Tuning a minibinder against 2-amino-4-hydroxy-6-hydroxymethyldihydropteridine diphosphokinase

The starting design is a small helical protein that lays its first two helices against this folate-pathway enzyme. All structures and all gains, losses and ties described here are computational estimates, not measurements.

Target sequence: MSPAYTRAVIALGSNLGERNDTLSAAVADLVDPPEVRLLAISPIVQTKAVGGPPGQPDFLNMVIAVETSLPPRELLDHCHAVEQKHLRVREVRWGPRTLDVDIITYGDLVSSDPELTLPHPRAAERAFVLYPWSQIDPAAQLNGERVGDLAVRAADFADLETFDGFQAPAPADSAAAKTTGAEVAPGPLERP

Starting binder: MISRRDLLRAFLSFAFRNGIDPSELIPIYRDKDGGLEKVAAFFRERGDEEAARAFEEEAEEVAR

The two are predicted to dock like this:
Amino acid sequence: MSPAYTRAVIALGSNLGERNDTLSAAVADLVDPPEVRLLAISPIVQTKAVGGPPGQPDFLNMVIAVETSLPPRELLDHCHAVEQKHLRVREVRWGPRTLDVDIITYGDLVSSDPELTLPHPRAAERAFVLYPWSQIDPAAQLNGERVGDLAVRAADFADLETFDGFQAPAPADSAAAKTTGAEVAPGPLERP
Amino acid sequence: MISRRDLLRAFLSFAFRNGIDPSELIPIYRDKDGGLEKVAAFFRERGDEEAARAFEEEAEEVAR
């Protein structure tokens, strides 16, 4: 068994329900095997449902960083198994509809495989991935640009909203989050 | 006895519900000897006894 571990970034998304347990349970399942180790957890962002009837529940999105000894295809299969576990359980038949678990990056691997395109082909256009990712790795880059810079330029950045739970400070020009301004003390747990 | 998976689920659910940044607690979780008491101690060290008790209550509900 190879001891080599590779850093991977995984995005999770789920419908807003009575509780955000789906995302918590999914993260716990993803890192339950010893081959997948949790490194960092982003804040959750809330986005409005797009392309559906009015009154659809919002989406919750987050990103985690892991290190894994699974090859890329096996990590993908693992992500799909976690998706299926939460779809199959059907905690509420007409409640949260789906759990999405997507690999965004796997080390520096570039793959054109249609079933496993890496970096994820749409990540550079989605603030709901880029912003939480920037909060756990400000130095991360995609397409030669900082992910935080990509996030504020993405079309959906204005749609990001404060989730009534954990929320990291937004960039200064964000309209979606309550910012504390230039005194960017880490987190709300620090003293003013 | 709570499993590590159930502990992580409870911790994340608690943190998200209460606006707590879970990143500060990942080192505690990754400690193989980590557990409910270490997480509660984290909150108590910061003077937040109310959060510590709430987390213990939440973790017990998830484990059931």

The binder's first helix runs along a target helix bearing Ser24, Ala28 and Asp29, while its second lies by the target strand from Leu38 to Ile41. Each step substitutes binder residues in the running best, which changes only when beaten.

Step 1 changes leucine 8 to phenylalanine, isoleucine 20 to valine, serine 23 to aspartate and arginine 30 to methionine. Leu8 rests on the target's Ala28 and Leu38; the others only graze the target. These substitutions severely compromise predicted affinity. No reliable pose emerges. The ring may crowd Leu8's spot, but the blame cannot be assigned.

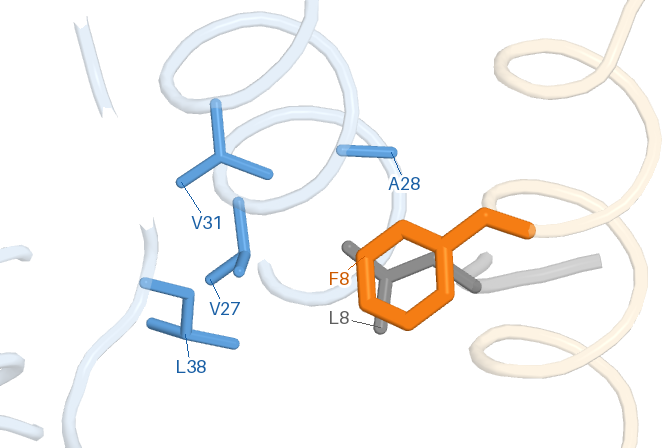
Leucine 8 to phenylalanine near Ala28 and Leu38, with the old side chain gray, the new one orange and target residues blue. Each close-up shows one of several predicted models, with close polar atoms joined by dashes; the text counts only contacts that most of the models share.

Step 2 changes alanine 15 to leucine and aspartate 21 to serine. Ala15 has no lasting target contact, and the binder's Asp21 brushes the target's Phe166. Engagement likely fades. Leu15 finds no partner, Ser21 skims the target's Pro43, and the binder's Leu8 and Phe16 lose some packing, suggesting an indirect effect on seating.

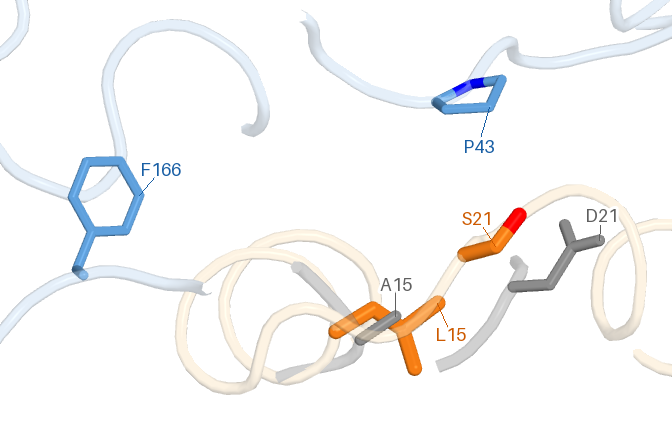
Aspartate 21 to serine and alanine 15 to leucine, with the target's Pro43 and Phe166.

Step 3 changes leucine 12 to threonine, phenylalanine 16 to leucine, arginine 30 to glutamine and glutamate 58 to phenylalanine. On the target, Leu12 covers Ser24, Val27 and Ile41; Phe16 covers Asn20, Ile44 and Met62; Arg30 grazes the strand; and Glu58 pairs with Arg19. Predicted recognition is poorer than in the running best. Thr12 keeps only Ser24, Leu16 keeps only Ile44, and the salt bridge disappears. The smaller side chains probably underfill this largely nonpolar surface.

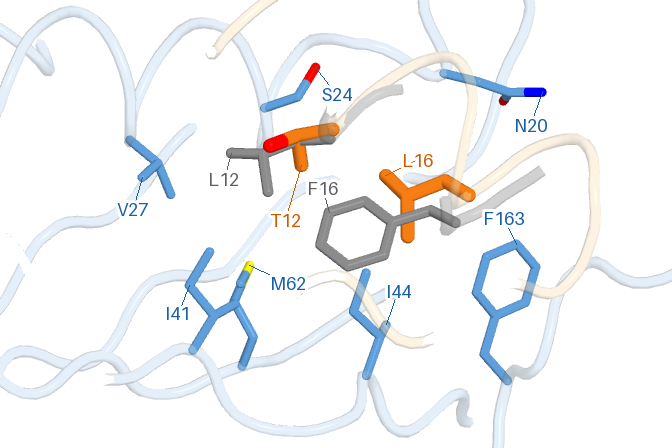
Phenylalanine 16 to leucine and leucine 12 to threonine, with the target's Val27, Ile41, Ile44 and Met62.

Step 4 changes arginine 17 to glutamate, isoleucine 20 to leucine, serine 23 to aspartate and isoleucine 26 to valine. Arg17 sits near the target's like-charged Arg19, Ile20 and Ser23 make glancing contact, and Ile26 lies on the target's Leu38, Ala40 and Ile41. With these applied, binding is expected to go down. Asp23 hydrogen-bonds to Ile41's backbone and the repulsion goes, but Val26 loses Ala40 and the first helix sheds contacts, which may outweigh those gains.

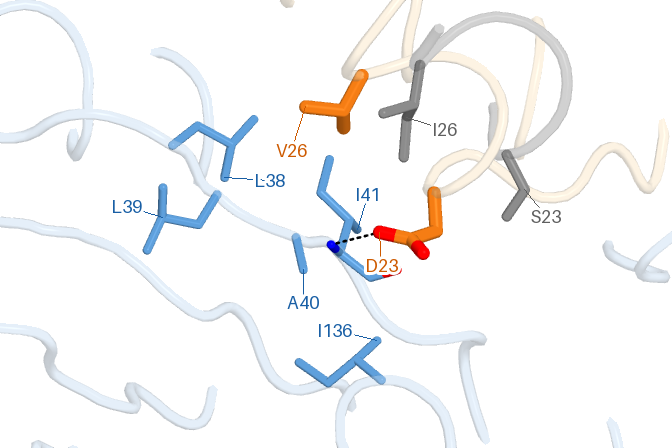
Isoleucine 26 to valine and serine 23 to aspartate, beside the target's Leu38, Ala40 and Ile41.

Step 5 changes isoleucine 26 to leucine and arginine 30 to leucine. Both face the target strand, Ile26 closely and Arg30 loosely. In predicted binding, this is neither a gain nor a loss, so the starting design stays. Leu26 gives up the target's Ala40 but keeps Leu38 and Ile41, apparently enough, while Leu30 remains peripheral.

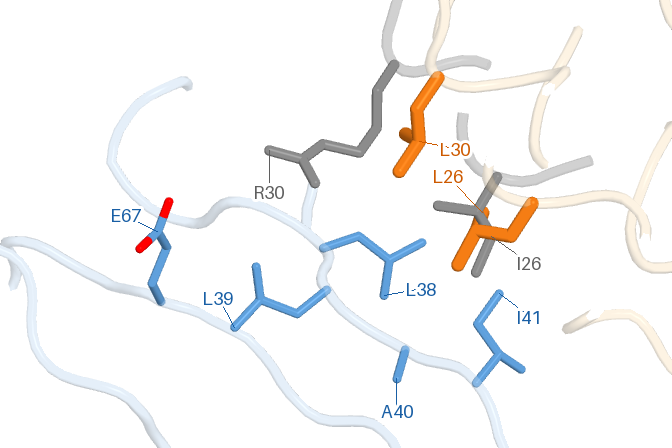
Isoleucine 26 and arginine 30 to leucine, along the target's Leu38 to Ile41.

Step 6 changes arginine 9 to asparagine, leucine 12 to methionine, alanine 15 to glutamate and glutamate 58 to aspartate. Arg9 lies on the target's Ser24 and Ala25, Leu12 on its Val27 patch, and Glu58 by its Arg19; Ala15 has no partner. This leaves a much weaker predicted binder. With no trustworthy pose, disturbed packing at position 12 is only one possible cause.

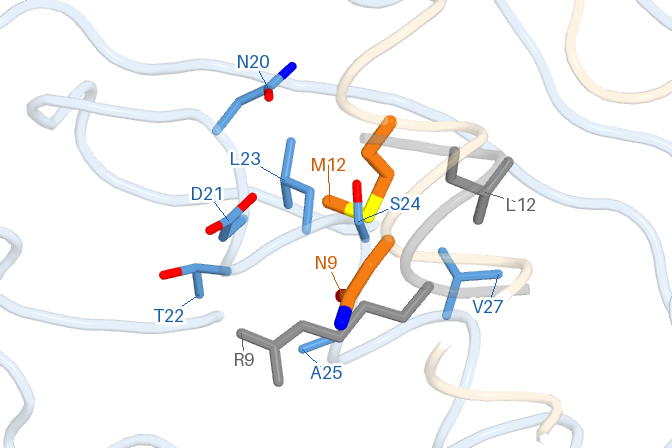
Leucine 12 to methionine and arginine 9 to asparagine, near the target's Ser24, Ala25 and Val27.

Step 7 changes phenylalanine 16 to valine and glutamate 58 to arginine. The ring reaches the target's Ile44 and Met62, and the acid pairs with its Arg19. The pair sharply compromises modelled affinity, and no convincing pose forms. Valine probably cannot span the ring's space, while Arg58 could turn attraction into repulsion.

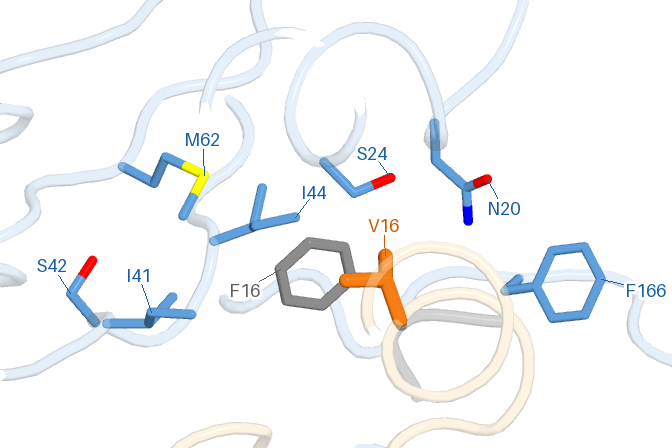
Phenylalanine 16 to valine, with the target's Asn20, Ile44 and Met62.

Step 8 changes leucine 12 to isoleucine and glutamate 24 to glutamine. Leu12 contacts the target's Ser24, Val27 and Ile41, whereas the binder's Glu24 has no steady partner. Engagement likely weakens. Ile12 keeps those partners, but the binder's Leu8, Arg9 and Ser13 lose contacts. Branching nearer the backbone may seat the helix differently, so shape seems to matter as well as hydrophobicity.

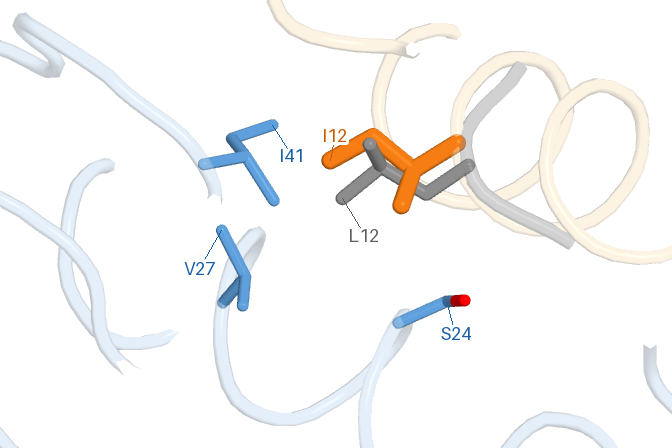
Leucine 12 to isoleucine, against the target's Ser24, Val27 and Ile41.

Step 9 changes arginine 5 to leucine, arginine 17 to valine, isoleucine 20 to tyrosine and serine 23 to valine. Arg5 lies across the target's Ala28 and Asp32 and forms a salt bridge with its Asp29, despite nearby Lys85. Arg17 neighbors the target's Arg19, and the other two touch lightly. Predicted recognition is far poorer, with no dependable pose. Removing a positive charge from that acidic patch plausibly contributes.

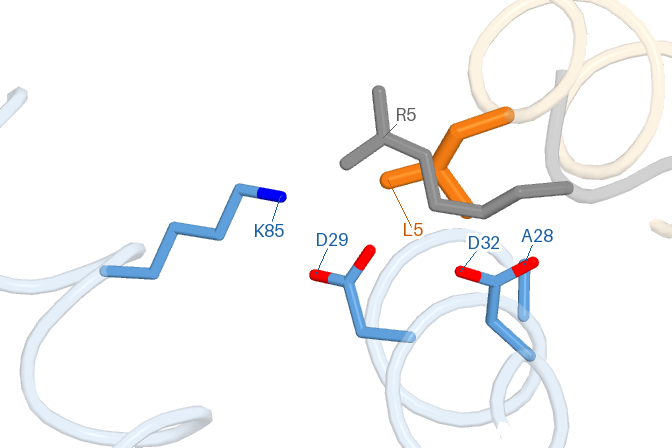
Arginine 5 to leucine, near the target's Asp29, Asp32 and Lys85.

Step 10 changes arginine 5 to valine and arginine 17 to asparagine. The former pairs with the target's Asp29, and the latter sits by its Arg19. Binding is expected to drop. Val5 still contacts Ala28 and Asp32 but cannot form the salt bridge, and Asn17 merely skims the target's Phe163. Relieving like-charge contacts apparently does not repay the lost pairing.

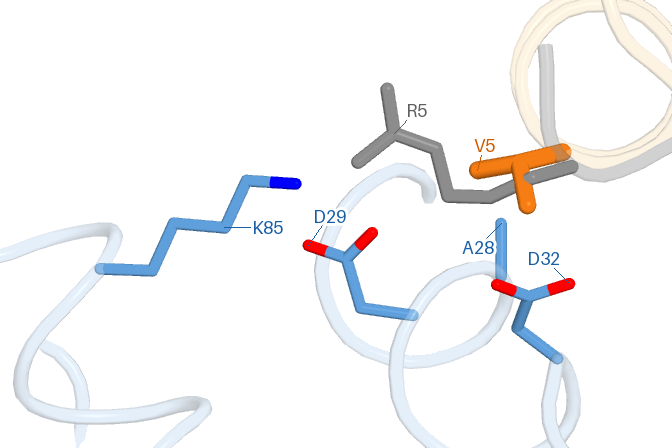
Arginine 5 to valine, with the target's Ala28, Asp29 and Asp32.

Step 11 changes phenylalanine 16 to leucine, arginine 17 to lysine, aspartate 21 to glutamine and glutamate 24 to aspartate. Of these, only Phe16 packs firmly, on the target's Asn20, Ile44 and Met62. In predicted binding, this is a step backward. Leu16 reaches Ile44 and the target's Phe163 but misses Met62, and the binder's Ser13 loses side-chain hydrogen bonds. Both also happen in step 3, pointing toward the missing ring.

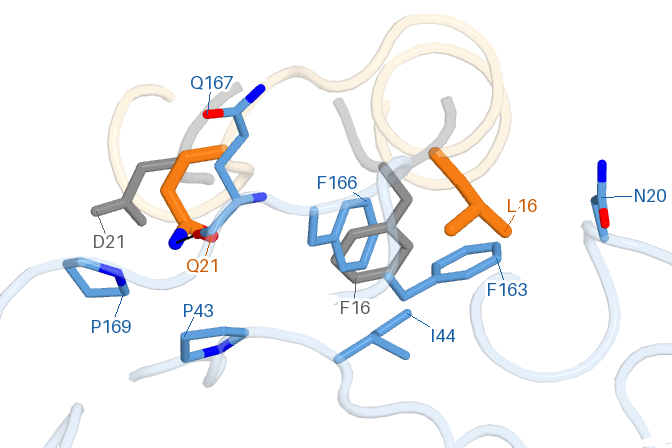
Phenylalanine 16 to leucine and aspartate 21 to glutamine, near the target's Pro43, Ile44 and Phe163.

Step 12 changes serine 23 to asparagine and isoleucine 26 to leucine. Ser23 grazes the target's Ile41, and Ile26 rests on the same strand. This gives a stronger predicted binder, and both substitutions carry forward. Asn23 packs against Ile41 and hydrogen-bonds to its backbone, while the binder's Arg30 gains a bond to the target's Leu39 backbone. An amide suits exposed backbone groups, and Leu26 was part of a neutral pair in step 5, so Asn23 is the likelier contributor.

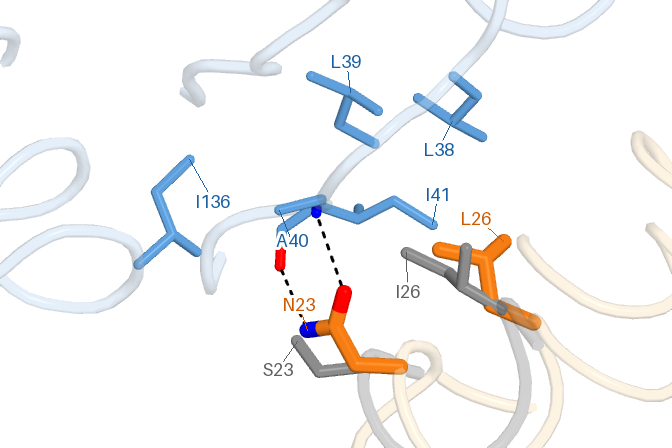
Isoleucine 26 to leucine and serine 23 to asparagine, beside the target's Leu38 to Ile41.

Step 13 changes leucine 8 to alanine, phenylalanine 16 to isoleucine, arginine 17 to alanine and glycine 19 to glutamate. Leu8 contacts the target's Ala28 and Leu38, Phe16 now covers its Ile41, Ile44 and Met62, and the others brush the loop around its Gly165. The set greatly reduces predicted affinity. Ala8 loses Leu38, and Ile16 trades its whole patch for the target's Gln167. Shrinking both hydrophobic anchors probably costs too much.

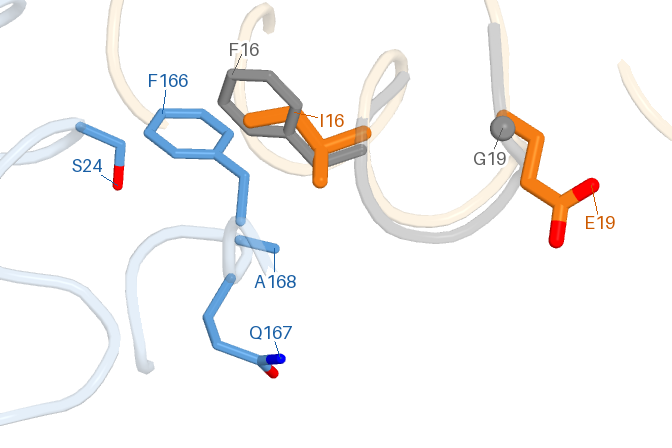
Phenylalanine 16 to isoleucine and glycine 19 to glutamate, near the target's Phe166 and Gln167.

Step 14 changes leucine 8 to histidine, arginine 17 to lysine, glycine 19 to tyrosine and leucine 26 to tyrosine. Both leucines touch the target's Leu38, while Arg17 and Gly19 skim its Gly165. Engagement likely falls steeply, and no credible pose remains. Polar rings may fit poorly around Leu38, though the substitutions cannot be separated.

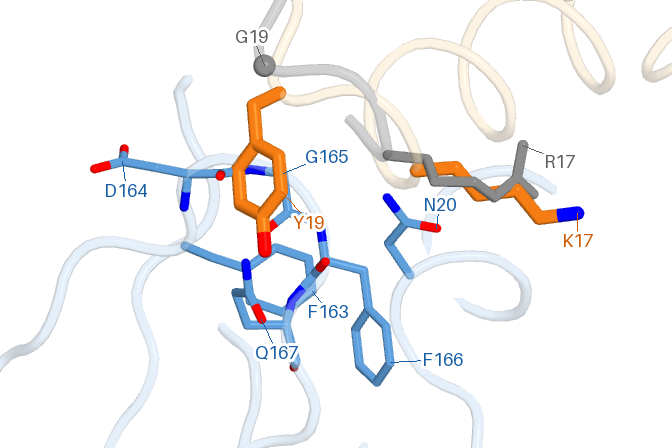
Glycine 19 to tyrosine and arginine 17 to lysine, by the target's Phe163 to Gln167.

Step 15 changes arginine 9 to glutamate, serine 13 to arginine, arginine 17 to lysine and valine 39 to isoleucine. Arg9 now pairs with the target's Asp21 and lies on its Ser24 and Ala25, Ser13 hydrogen-bonds to Ser24, Arg17 barely reaches the target, and Val39 has no partner. Predicted recognition improves, and all four are kept. Arg13 takes over the Asp21 salt bridge, Glu9 preserves the packing, and the binder's Arg5 adds a bond to Ala25's backbone. Moving the positive charge one helical turn may position it better, though no substitution is isolated.

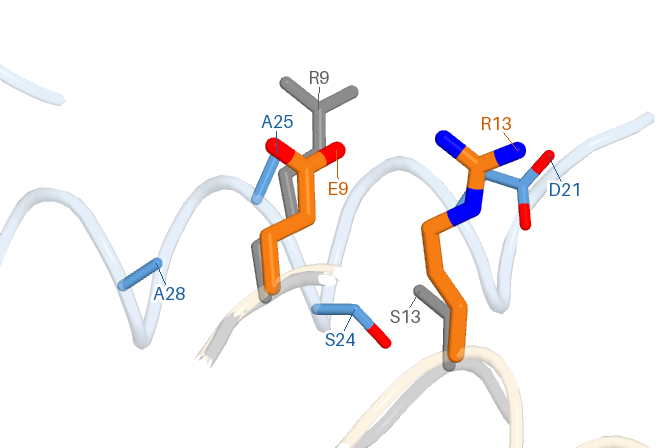
Arginine 9 to glutamate and serine 13 to arginine, facing the target's Asp21, Ser24 and Ala25.

Step 16 changes arginine 5 to tyrosine, leucine 8 to methionine, arginine 13 to glutamate and leucine 26 to tyrosine. The arginines pair with the target's Asp29 and Asp21, and the leucines share its Leu38. Binding is expected to plunge. No pose is reliable, but stripping both positive charges from an acidic helix is a plausible cause.

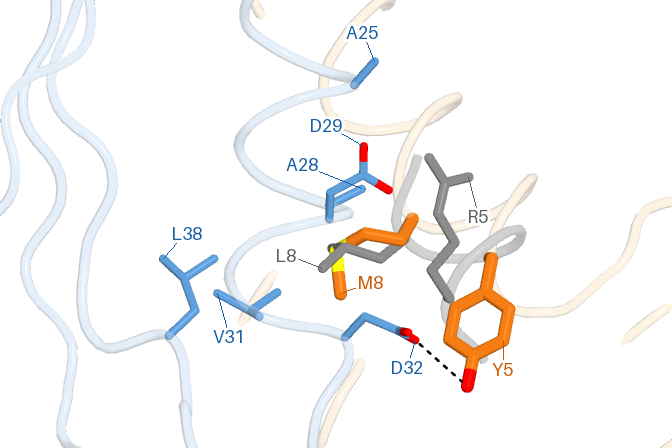
Arginine 5 to tyrosine and leucine 8 to methionine, near the target's Ala28, Asp29 and Leu38.

Step 17 changes phenylalanine 16 to tryptophan and arginine 30 to leucine. Phe16 covers the target's Ile41, Ile44 and Met62, and Arg30 bonds to its backbone at Leu38 and Leu39. In predicted binding, this is an improvement, and both are kept. The pose shifts: Trp16 spans the target's Leu23, Ser24, Ile44, Met62 and Phe166, and the binder's Lys17 also meets Phe166. Since Leu30 forfeits the backbone bonds, the larger ring probably drives the gain.

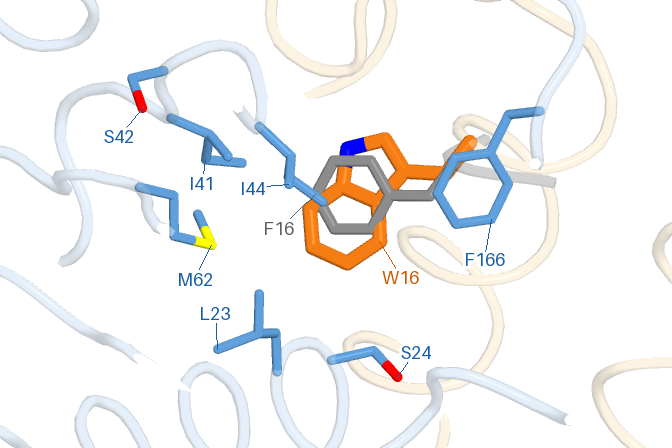
Phenylalanine 16 to tryptophan, among the target's Leu23, Ile44, Met62 and Phe166.

The overall best combines steps 12, 15 and 17. It is predicted to bind far better than the start, with a confidently modelled interface.

Final binder: MISRRDLLEAFLRFAWKNGIDPNELLPIYLDKDGGLEKIAAFFRERGDEEAARAFEEEAEEVAR

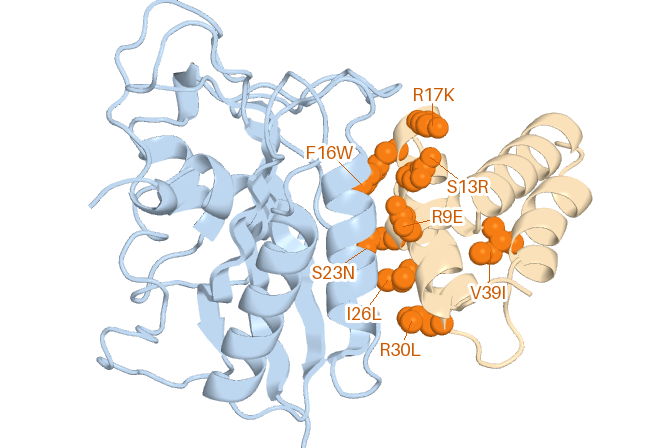
The final complex, with the target pale blue, the binder pale orange and side chains differing from the start as orange spheres.

For this target, the predictions favor a large aromatic at binder position 16, ideally tryptophan, against the target's Ile44, Met62 and Phe166. They favor leucine at 8 and 12, and leucine or isoleucine at 26, covering the target's Val27, Ala28, Leu38 and Ile41. Among polar residues, they favor arginine at 5 for the target's Asp29 and asparagine at 23 for its Ile41 backbone. Glu9 with Arg13 also does well, although in the final pose Arg13's clear contact is packing on the target's Ser24.

They disfavor smaller aliphatic residues at 16, losing the charge at 5, replacing the leucines at 8 or 12, and tyrosine at 26. Each warning rests on combined substitutions, so it describes a trend rather than an isolated effect.